# Designing a minibinder against an Algoriella SEC-C motif protein

The target was a SEC-C motif-containing protein from Algoriella, or possibly one domain of it. The site spanned helices, strands and loops, with a mix of aromatic, aliphatic and charged side chains. All structures here were modelled, and every reported gain, loss or tie was a computational estimate rather than a measurement.

Target sequence: MNCPCCSGKPYENCCEPFHLAKENPENPEQLMRSRYTAFAKVLTDYLVETTHFSTQKLHDAKDIENWAKSNKWLKLEIVFAKDDKVRFRAFYQDQKGDIYEHDELSTFKKENGKWFYLDGEFY

Starting binder, a 65-residue design with three helices: MSERDRRSLERLKKKAERLLEERGPDAAKRFVKGVYPFFGNPAQKEVYRELKKFVDELVAKARAQ

The predicted pose of the binder on its target:
Amino acid sequence: MNCPCCSGKPYENCCEPFHLAKENPENPEQLMRSRYTAFAKVLTDYLVETTHFSTQKLHDAKDIENWAKSNKWLKLEIVFAKDDKVRFRAFYQDQKGDIYEHDELSTFKKENGKWFYLDGEFY
Amino acid sequence: MSERDRRSLERLKKKAERLLEERGPDAAKRFVKGVYPFFGNPAQKEVYRELKKFVDELVAKARAQ
Repeated sequence: MNCPCCSGKPYENCCEPFHLAKENPENPEQLMRSRYTAFAKVLTDYLVETTHFSTQKLHDAKDIENWAKSNKWLKLEIVFAKDDKVRFRAFYQDQKGDIYEHDELSTFKKENGKWFYLDGEFY
Repeated sequence: MSERDRRSLERLKKKAERLLEERGPDAAKRFVKGVYPFFGNPAQKEVYRELKKFVDELVAKARAQ
């Protein structure tokens, strides 16, 4: 199956090794793709675990789960990835069939050799 | 709210106003829904809430005209 992150690779050769903790993302883009795929597959523990500690406690895991389940995740576009930042657009469809675009510049932080999602700006 | 977040909110408000003028209330409301912070922290949620409040008021005013 093609990975939901739209890399063009099968899931098992793209994001699955990260979700199974066999490997760690090497850069922010890989982490972003794995988090989008986790969102599309409703892997809520992965989303919490890959969020930087400084912001992690502020997230409601149940809200994340409910939001992920309530939408059909259509496509991820990486606009650019440079240094500690990734600009992306995520496209999703609600239960009424309406399509939405989420446009975000995300910032990541490396701690002890691992990348974590820190925060983002919306566009 | 940080200065970065305030500037982001102002940018988003201007885009919502433009969408309302060019494409109508539904386009502005859809834009706000797309801003919902599914990866976000409280600061991101605050920006979303303020934008939603702004757009709801803007649309209400437009419909009263």

A script chose the substitutions, applying each trial to the best design so far.

## Trial 1: serine 8 to alanine

Ser8, in the binder's first helix, only grazed target Glu121. In simulations of the complex, the alanine variant was predicted to bind less favorably than the starting design.

Ala8 brushed target Phe122 instead, and the binder shifted, trading contacts with target Tyr92, Tyr100 and Tyr123 for others. Serine had done little directly, so the cost may have come from that repositioning.

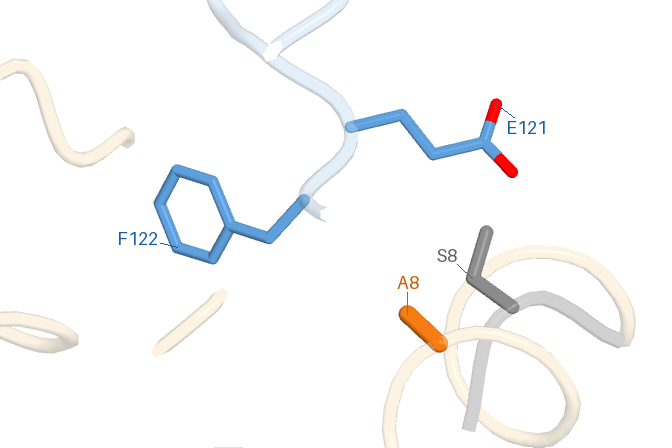
Serine 8 to alanine near target Glu121 and Phe122, with the old side chain in gray, the new one in orange and target residues in blue. Dashes in these pictures mark polar contacts in a single prediction; the text goes by what most predictions agree on, which may be fewer bonds.

## Trial 2: phenylalanine 31 to leucine

Phe31, in the binder's second helix, made marginal contact with target Tyr123. With leucine there, predicted affinity held steady, and the starting design stayed in place.

Leu31 had no lasting target contact. The pose moved, with binder Arg7 and Ser8 engaging target Glu121 and Phe122 as other contacts fell away. The ring appeared dispensable at this stage.

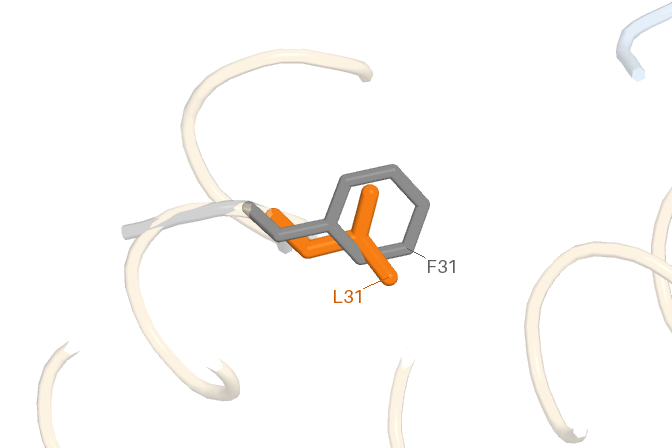
Phenylalanine 31 to leucine, with the old binder laid onto the new pose and no target residue near enough to draw.

## Trial 3: phenylalanine 38 to alanine

Binder Phe38, at the end of the second helix, nestled among target Phe39, Trp67, Trp73, Ala90 and His102. The alanine variant was flagged for a drop in predicted affinity.

Ala38 reached only Trp67, and nearby binder backbone hydrogen bonds to target Tyr92 and His102 disappeared. A methyl group probably left this aromatic pocket underfilled.

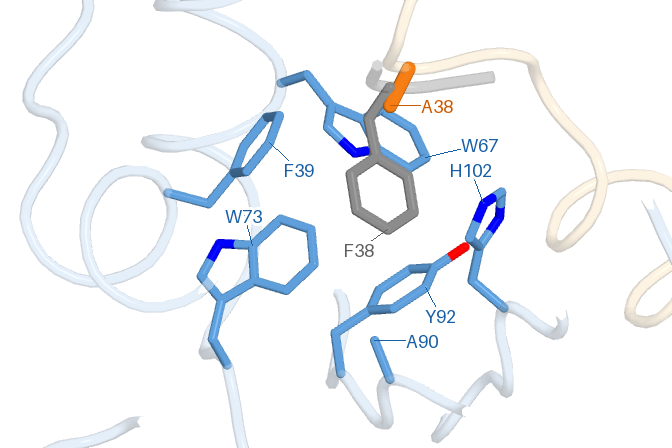
Phenylalanine 38 to alanine, with target Phe39, Trp67, Trp73, Ala90, Tyr92 and His102.

## Trial 4: arginine 4 to leucine

Arg4, early in the binder's first helix, formed a salt bridge with target Asp119 and lay against Glu121. The leucine variant was predicted to perform worse than the best design so far.

Leu4 still touched Glu121, but the salt bridge was gone. This acidic patch likely preferred a positive partner to plain hydrocarbon.

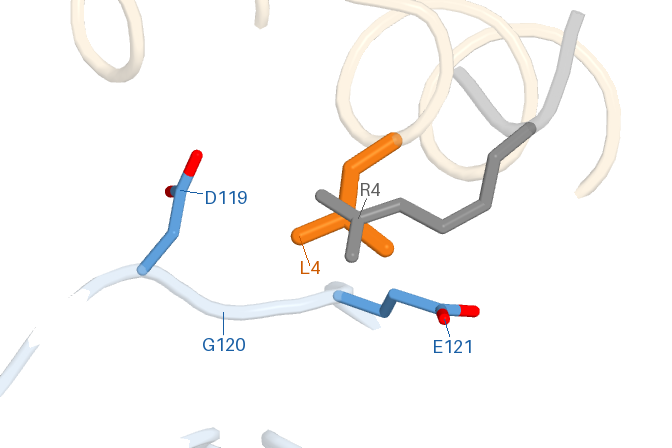
Arginine 4 to leucine, with target Asp119, Gly120 and Glu121.

## Trial 5: alanine 43 to proline

Ala43, near the start of the binder's third helix, had no regular contact with the target. The predicted outcome was a gain of affinity, and proline was carried forward.

Pro43 made no steady contact either. The binder shifted, bringing its Arg7 to target Glu121 and its Ser8 to Phe122, but the same exchange accompanied a tie in trial 2, so contacts alone did not explain the gain. Proline restricts the backbone and often suits a helix's first turn, so it may have stiffened this junction.

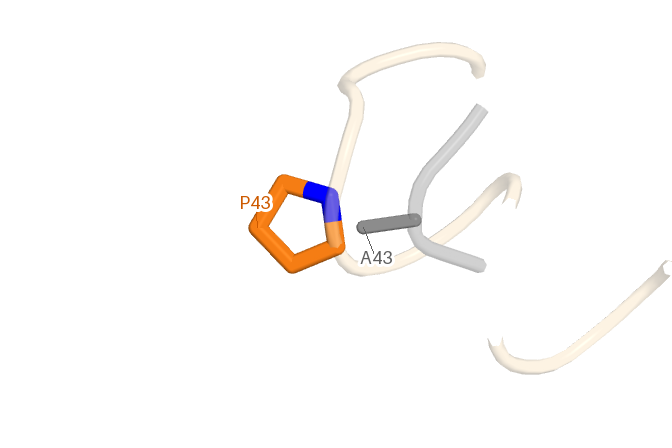
Alanine 43 to proline, with no target residue close enough to show.

## Trial 6: arginine 23 to glutamine

Arg23, at the end of the binder's first helix, hydrogen-bonded to the backbone of target Ile99. The glutamine variant was expected to bind less favorably than the best design so far.

Gln23 lost touch with the target. The pose also changed, separating binder Lys15 from target Glu101 and Tyr123, and binder Ser8 from Phe122. That wider rearrangement may have mattered more than the missing hydrogen bond.

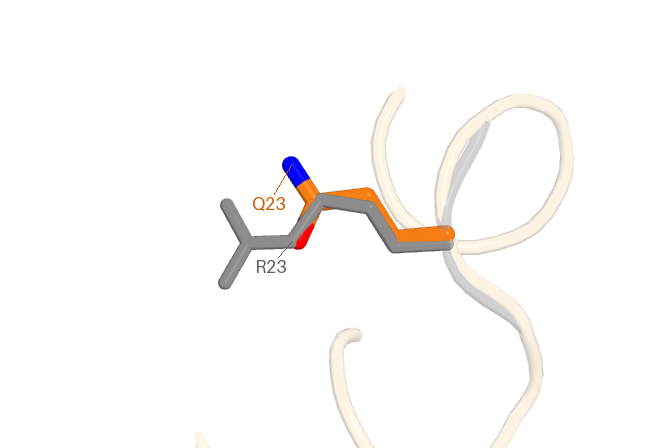
Arginine 23 to glutamine, with the old binder laid onto the new pose and no target residue within drawing range.

## Trial 7: phenylalanine 31 to proline, phenylalanine 39 to tyrosine, proline 42 to isoleucine, glutamine 44 to histidine

Binder Phe31 skimmed target Tyr92, Tyr100 and Glu101, while the binder's loop residue Phe39 rested on Tyr117. In the third helix, Pro42 touched target Leu58, and Gln44 contacted Phe122 and the Gly120 backbone. With all four substitutions, computed affinity declined sharply.

In the shifted pose, Pro31 had no steady contact and Ile42 only grazed the target. Tyr39 met target Phe39 and Tyr117, and His44 hydrogen-bonded to Asp119. A mid-helix proline, which breaks backbone hydrogen bonding, was a plausible culprit, but it was not tested alone.

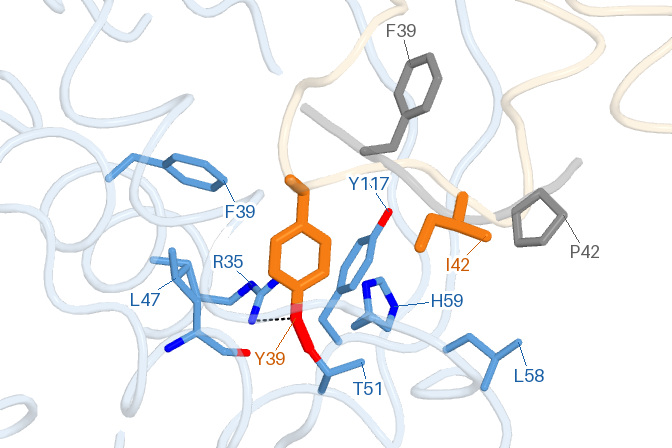
Phenylalanine 39 to tyrosine and proline 42 to isoleucine, with the old binder laid onto the new pose, beside target Arg35, Phe39, Leu47, Thr51, Leu58, His59 and Tyr117.

## Trial 8: serine 8 to lysine, arginine 11 to alanine, alanine 27 to lysine, tyrosine 36 to histidine

Binder Ser8 and Arg11 both hydrogen-bonded to the backbone of target Phe122, and Arg11 also engaged Glu121 and Tyr123. In the second helix, Ala27 lightly touched target Tyr100, and Tyr36 brushed Leu58, Asp60 and Asp63. This combination was flagged for a large fall in predicted affinity.

The variant could not be placed reliably on the target, so its contacts were unknown. Disturbing the first helix's hold may have contributed, though no single substitution could be blamed.

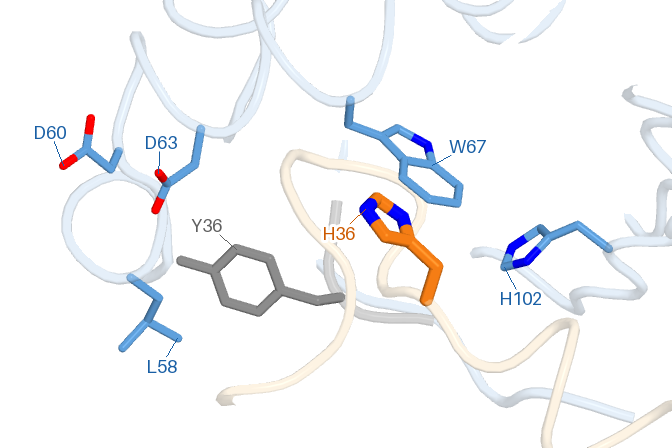
Tyrosine 36 to histidine, with target Leu58, Asp60, Asp63, Trp67 and His102.

## Trial 9: phenylalanine 39 to serine

The binder's loop residue Phe39 leaned on target Tyr117. The serine variant was predicted to perform on par with the best design so far and was not kept.

Ser39 gave up that packing, while its backbone hydrogen-bonded to target His59. Either the exchange was even or the ring had contributed little.

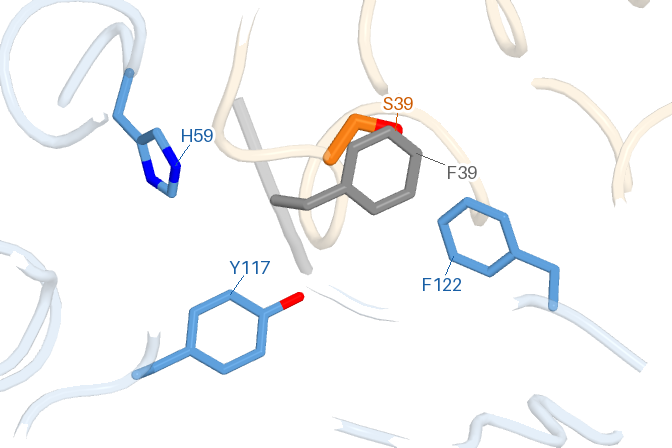
Phenylalanine 39 to serine, with target His59, Tyr117 and Phe122.

## Trial 10: arginine 11 to lysine

Binder Arg11 paired with target Glu121, hydrogen-bonded to the Phe122 backbone and lay along Tyr123. The prediction for lysine was a loss of affinity.

Lys11 kept the salt bridge and the packing but not the backbone hydrogen bond. Charge alone seemed insufficient: arginine's broad guanidinium group can serve several partners more readily than lysine's amine.

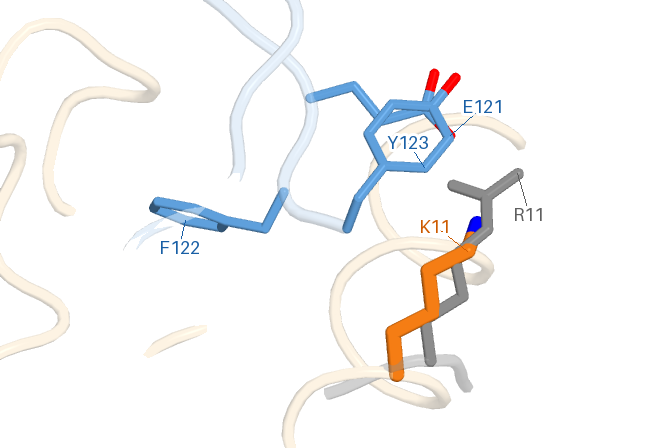
Arginine 11 to lysine, with target Glu121, Phe122 and Tyr123.

## Trial 11: alanine 27 to valine

Ala27, early in the binder's second helix, only just reached target Tyr100. In simulations, the valine variant was predicted to bind more favorably, and it became the best design so far.

Val27 sat properly against the tyrosine. Its extra methyl groups probably closed a small gap beside the ring.

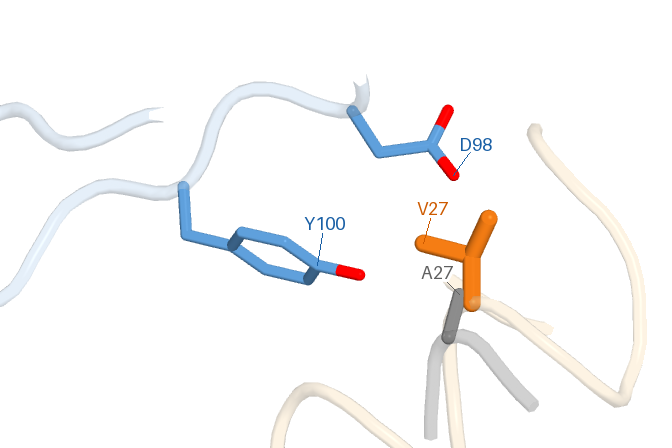
Alanine 27 to valine, with target Asp98 and Tyr100.

## Trial 12: proline 37 to tyrosine, phenylalanine 39 to serine, glycine 40 to phenylalanine, glutamine 44 to leucine

Binder Pro37, in the second helix, rested on target Trp67. The binder's loop residues Phe39 and Gly40 had no persistent contacts in this design, and its Gln44 hydrogen-bonded to the target's Gly120 backbone. Predicted affinity improved greatly, and all four substitutions were kept.

Tyr37 packed against target His59, Asp63, Ile64 and Trp67, also hydrogen-bonding to Asp63. Phe40 settled among target Phe39, Leu47, His59 and Tyr117. Leu44 covered target Gly120 and Phe122, and the Ser39 backbone bonded to His59. The pose shifted too, pairing binder Asp26 with target Lys96.

Burying more nonpolar surface was the likely benefit, but credit belonged to the set. Only serine 39 had been tried alone, with a tie in an earlier design.

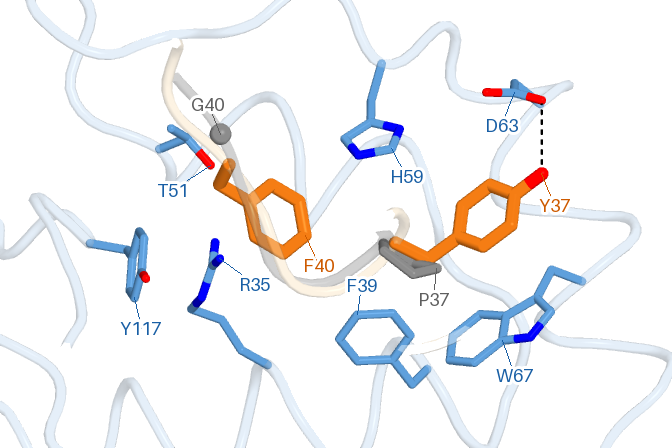
Glycine 40 to phenylalanine and proline 37 to tyrosine, with target Arg35, Phe39, Thr51, His59, Asp63, Trp67 and Tyr117.

## Trial 13: valine 27 to threonine

Binder Val27 now lay against target Asp98 and Tyr100. The computed affinity went down with threonine.

Thr27 retained those contacts and hydrogen-bonded to target Lys96 and Asp98. However, binder Asp26 lost its salt bridge to Lys96, and binder Arg23 its bond to Ile99. The hydroxyl, which must shed water to bind, may have displaced better interactions than it supplied.

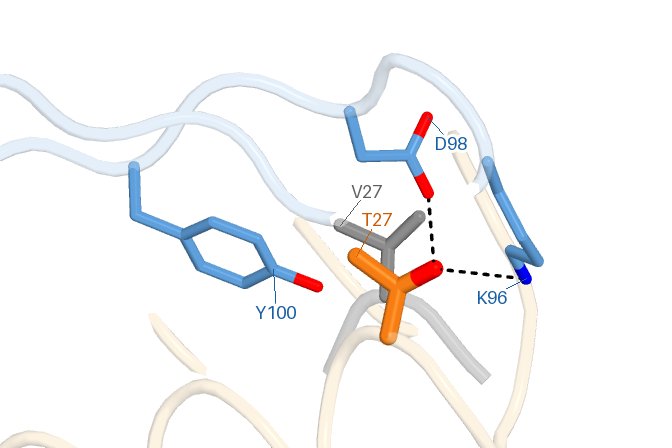
Valine 27 to threonine, with target Lys96, Asp98 and Tyr100.

## Trial 14: arginine 23 to phenylalanine

Binder Arg23 formed a salt bridge with target Asp98 alongside its hydrogen bond to the Ile99 backbone. The phenylalanine variant was predicted to do about as well as the best design so far, and arginine stayed.

Phe23 made no sustained target contact, so arginine's interactions apparently added little here. This supported the idea that glutamine's earlier cost was indirect, although the surrounding design had since changed.

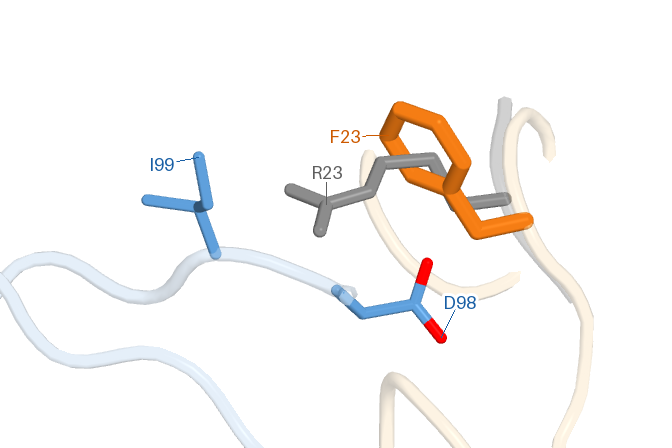
Arginine 23 to phenylalanine, with target Asp98 and Ile99.

## Trial 15: arginine 7 to lysine

Arg7, in the binder's first helix, made a salt bridge with target Glu121. The predicted outcome was essentially no change in affinity, and the substitution was not adopted.

Lys7 did not hold on to the target. The bridge may have been redundant, since binder Arg11 also paired with Glu121.

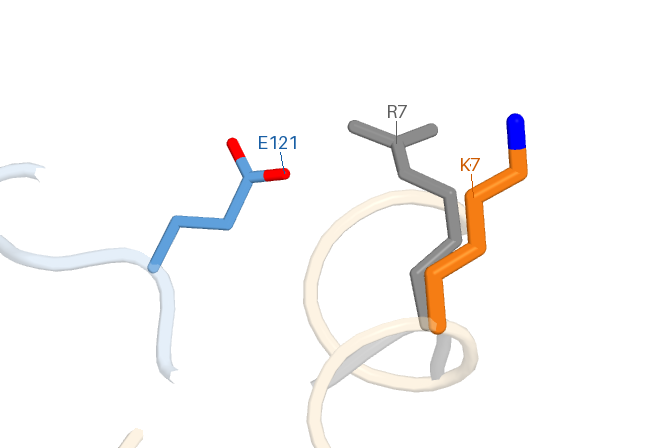
Arginine 7 to lysine, with target Glu121.

## Trial 16: leucine 12 to alanine, valine 35 to isoleucine, phenylalanine 38 to aspartate, leucine 44 to methionine

Binder Leu12, Val35 and Leu44, one from each helix, converged on target Phe122, while binder Phe38 occupied the aromatic pocket. In the modelled complex, this variant was predicted to bind less favorably than the best design so far.

Ala12, Ile35 and Met44 all still touched Phe122. Asp38 hydrogen-bonded to target Trp67, Tyr92 and His102 but no longer reached Phe39 or Trp73. Burying a charge there was probably costly, though the other substitutions could have shared the blame.

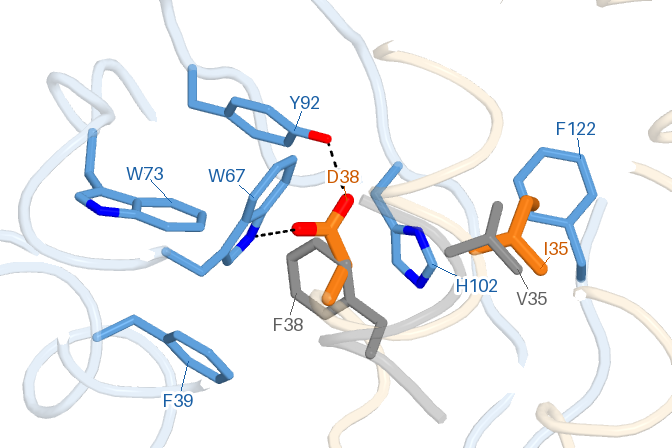
Phenylalanine 38 to aspartate and valine 35 to isoleucine, with target Phe39, Trp67, Trp73, Tyr92, His102 and Phe122.

## The final design

The best design overall came from trial 12, carrying Val27, Tyr37, Ser39, Phe40, Pro43 and Leu44. It was predicted to bind far better than the starting design, with a confidently modelled interface.

Final sequence: MSERDRRSLERLKKKAERLLEERGPDVAKRFVKGVYYFSFNPPLKEVYRELKKFVDELVAKARAQ

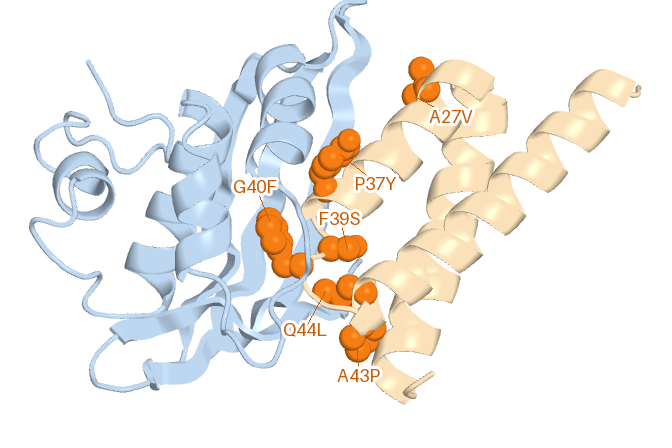
The whole final complex, with the target in pale blue, the binder in pale orange and side chains that differ from the start as orange spheres.

## What this target wants from a binder

The predictions favored an aromatic center: binder Phe38 in the pocket around target Trp67, Trp73 and His102, flanked by binder Tyr37 and Phe40. The latter pair was supported only as part of a group, as was Leu44, which joined other nonpolar binder residues around target Phe122.

Along the target's stretch from Asp119 to Tyr123, the models preferred arginine at binder positions 4 and 11, and serine over alanine at 8. They also favored valine at binder position 27, against target Tyr100, and proline at 43. Binder positions 7, 23, 31 and 39 each tolerated a replacement, though not every change there was harmless.

The calculations argued against shrinking binder position 38, removing the charge at 4, using lysine at 11 or adding a hydroxyl at 27. Less certainly, they discouraged a charge in the aromatic pocket or a proline midway along the second helix.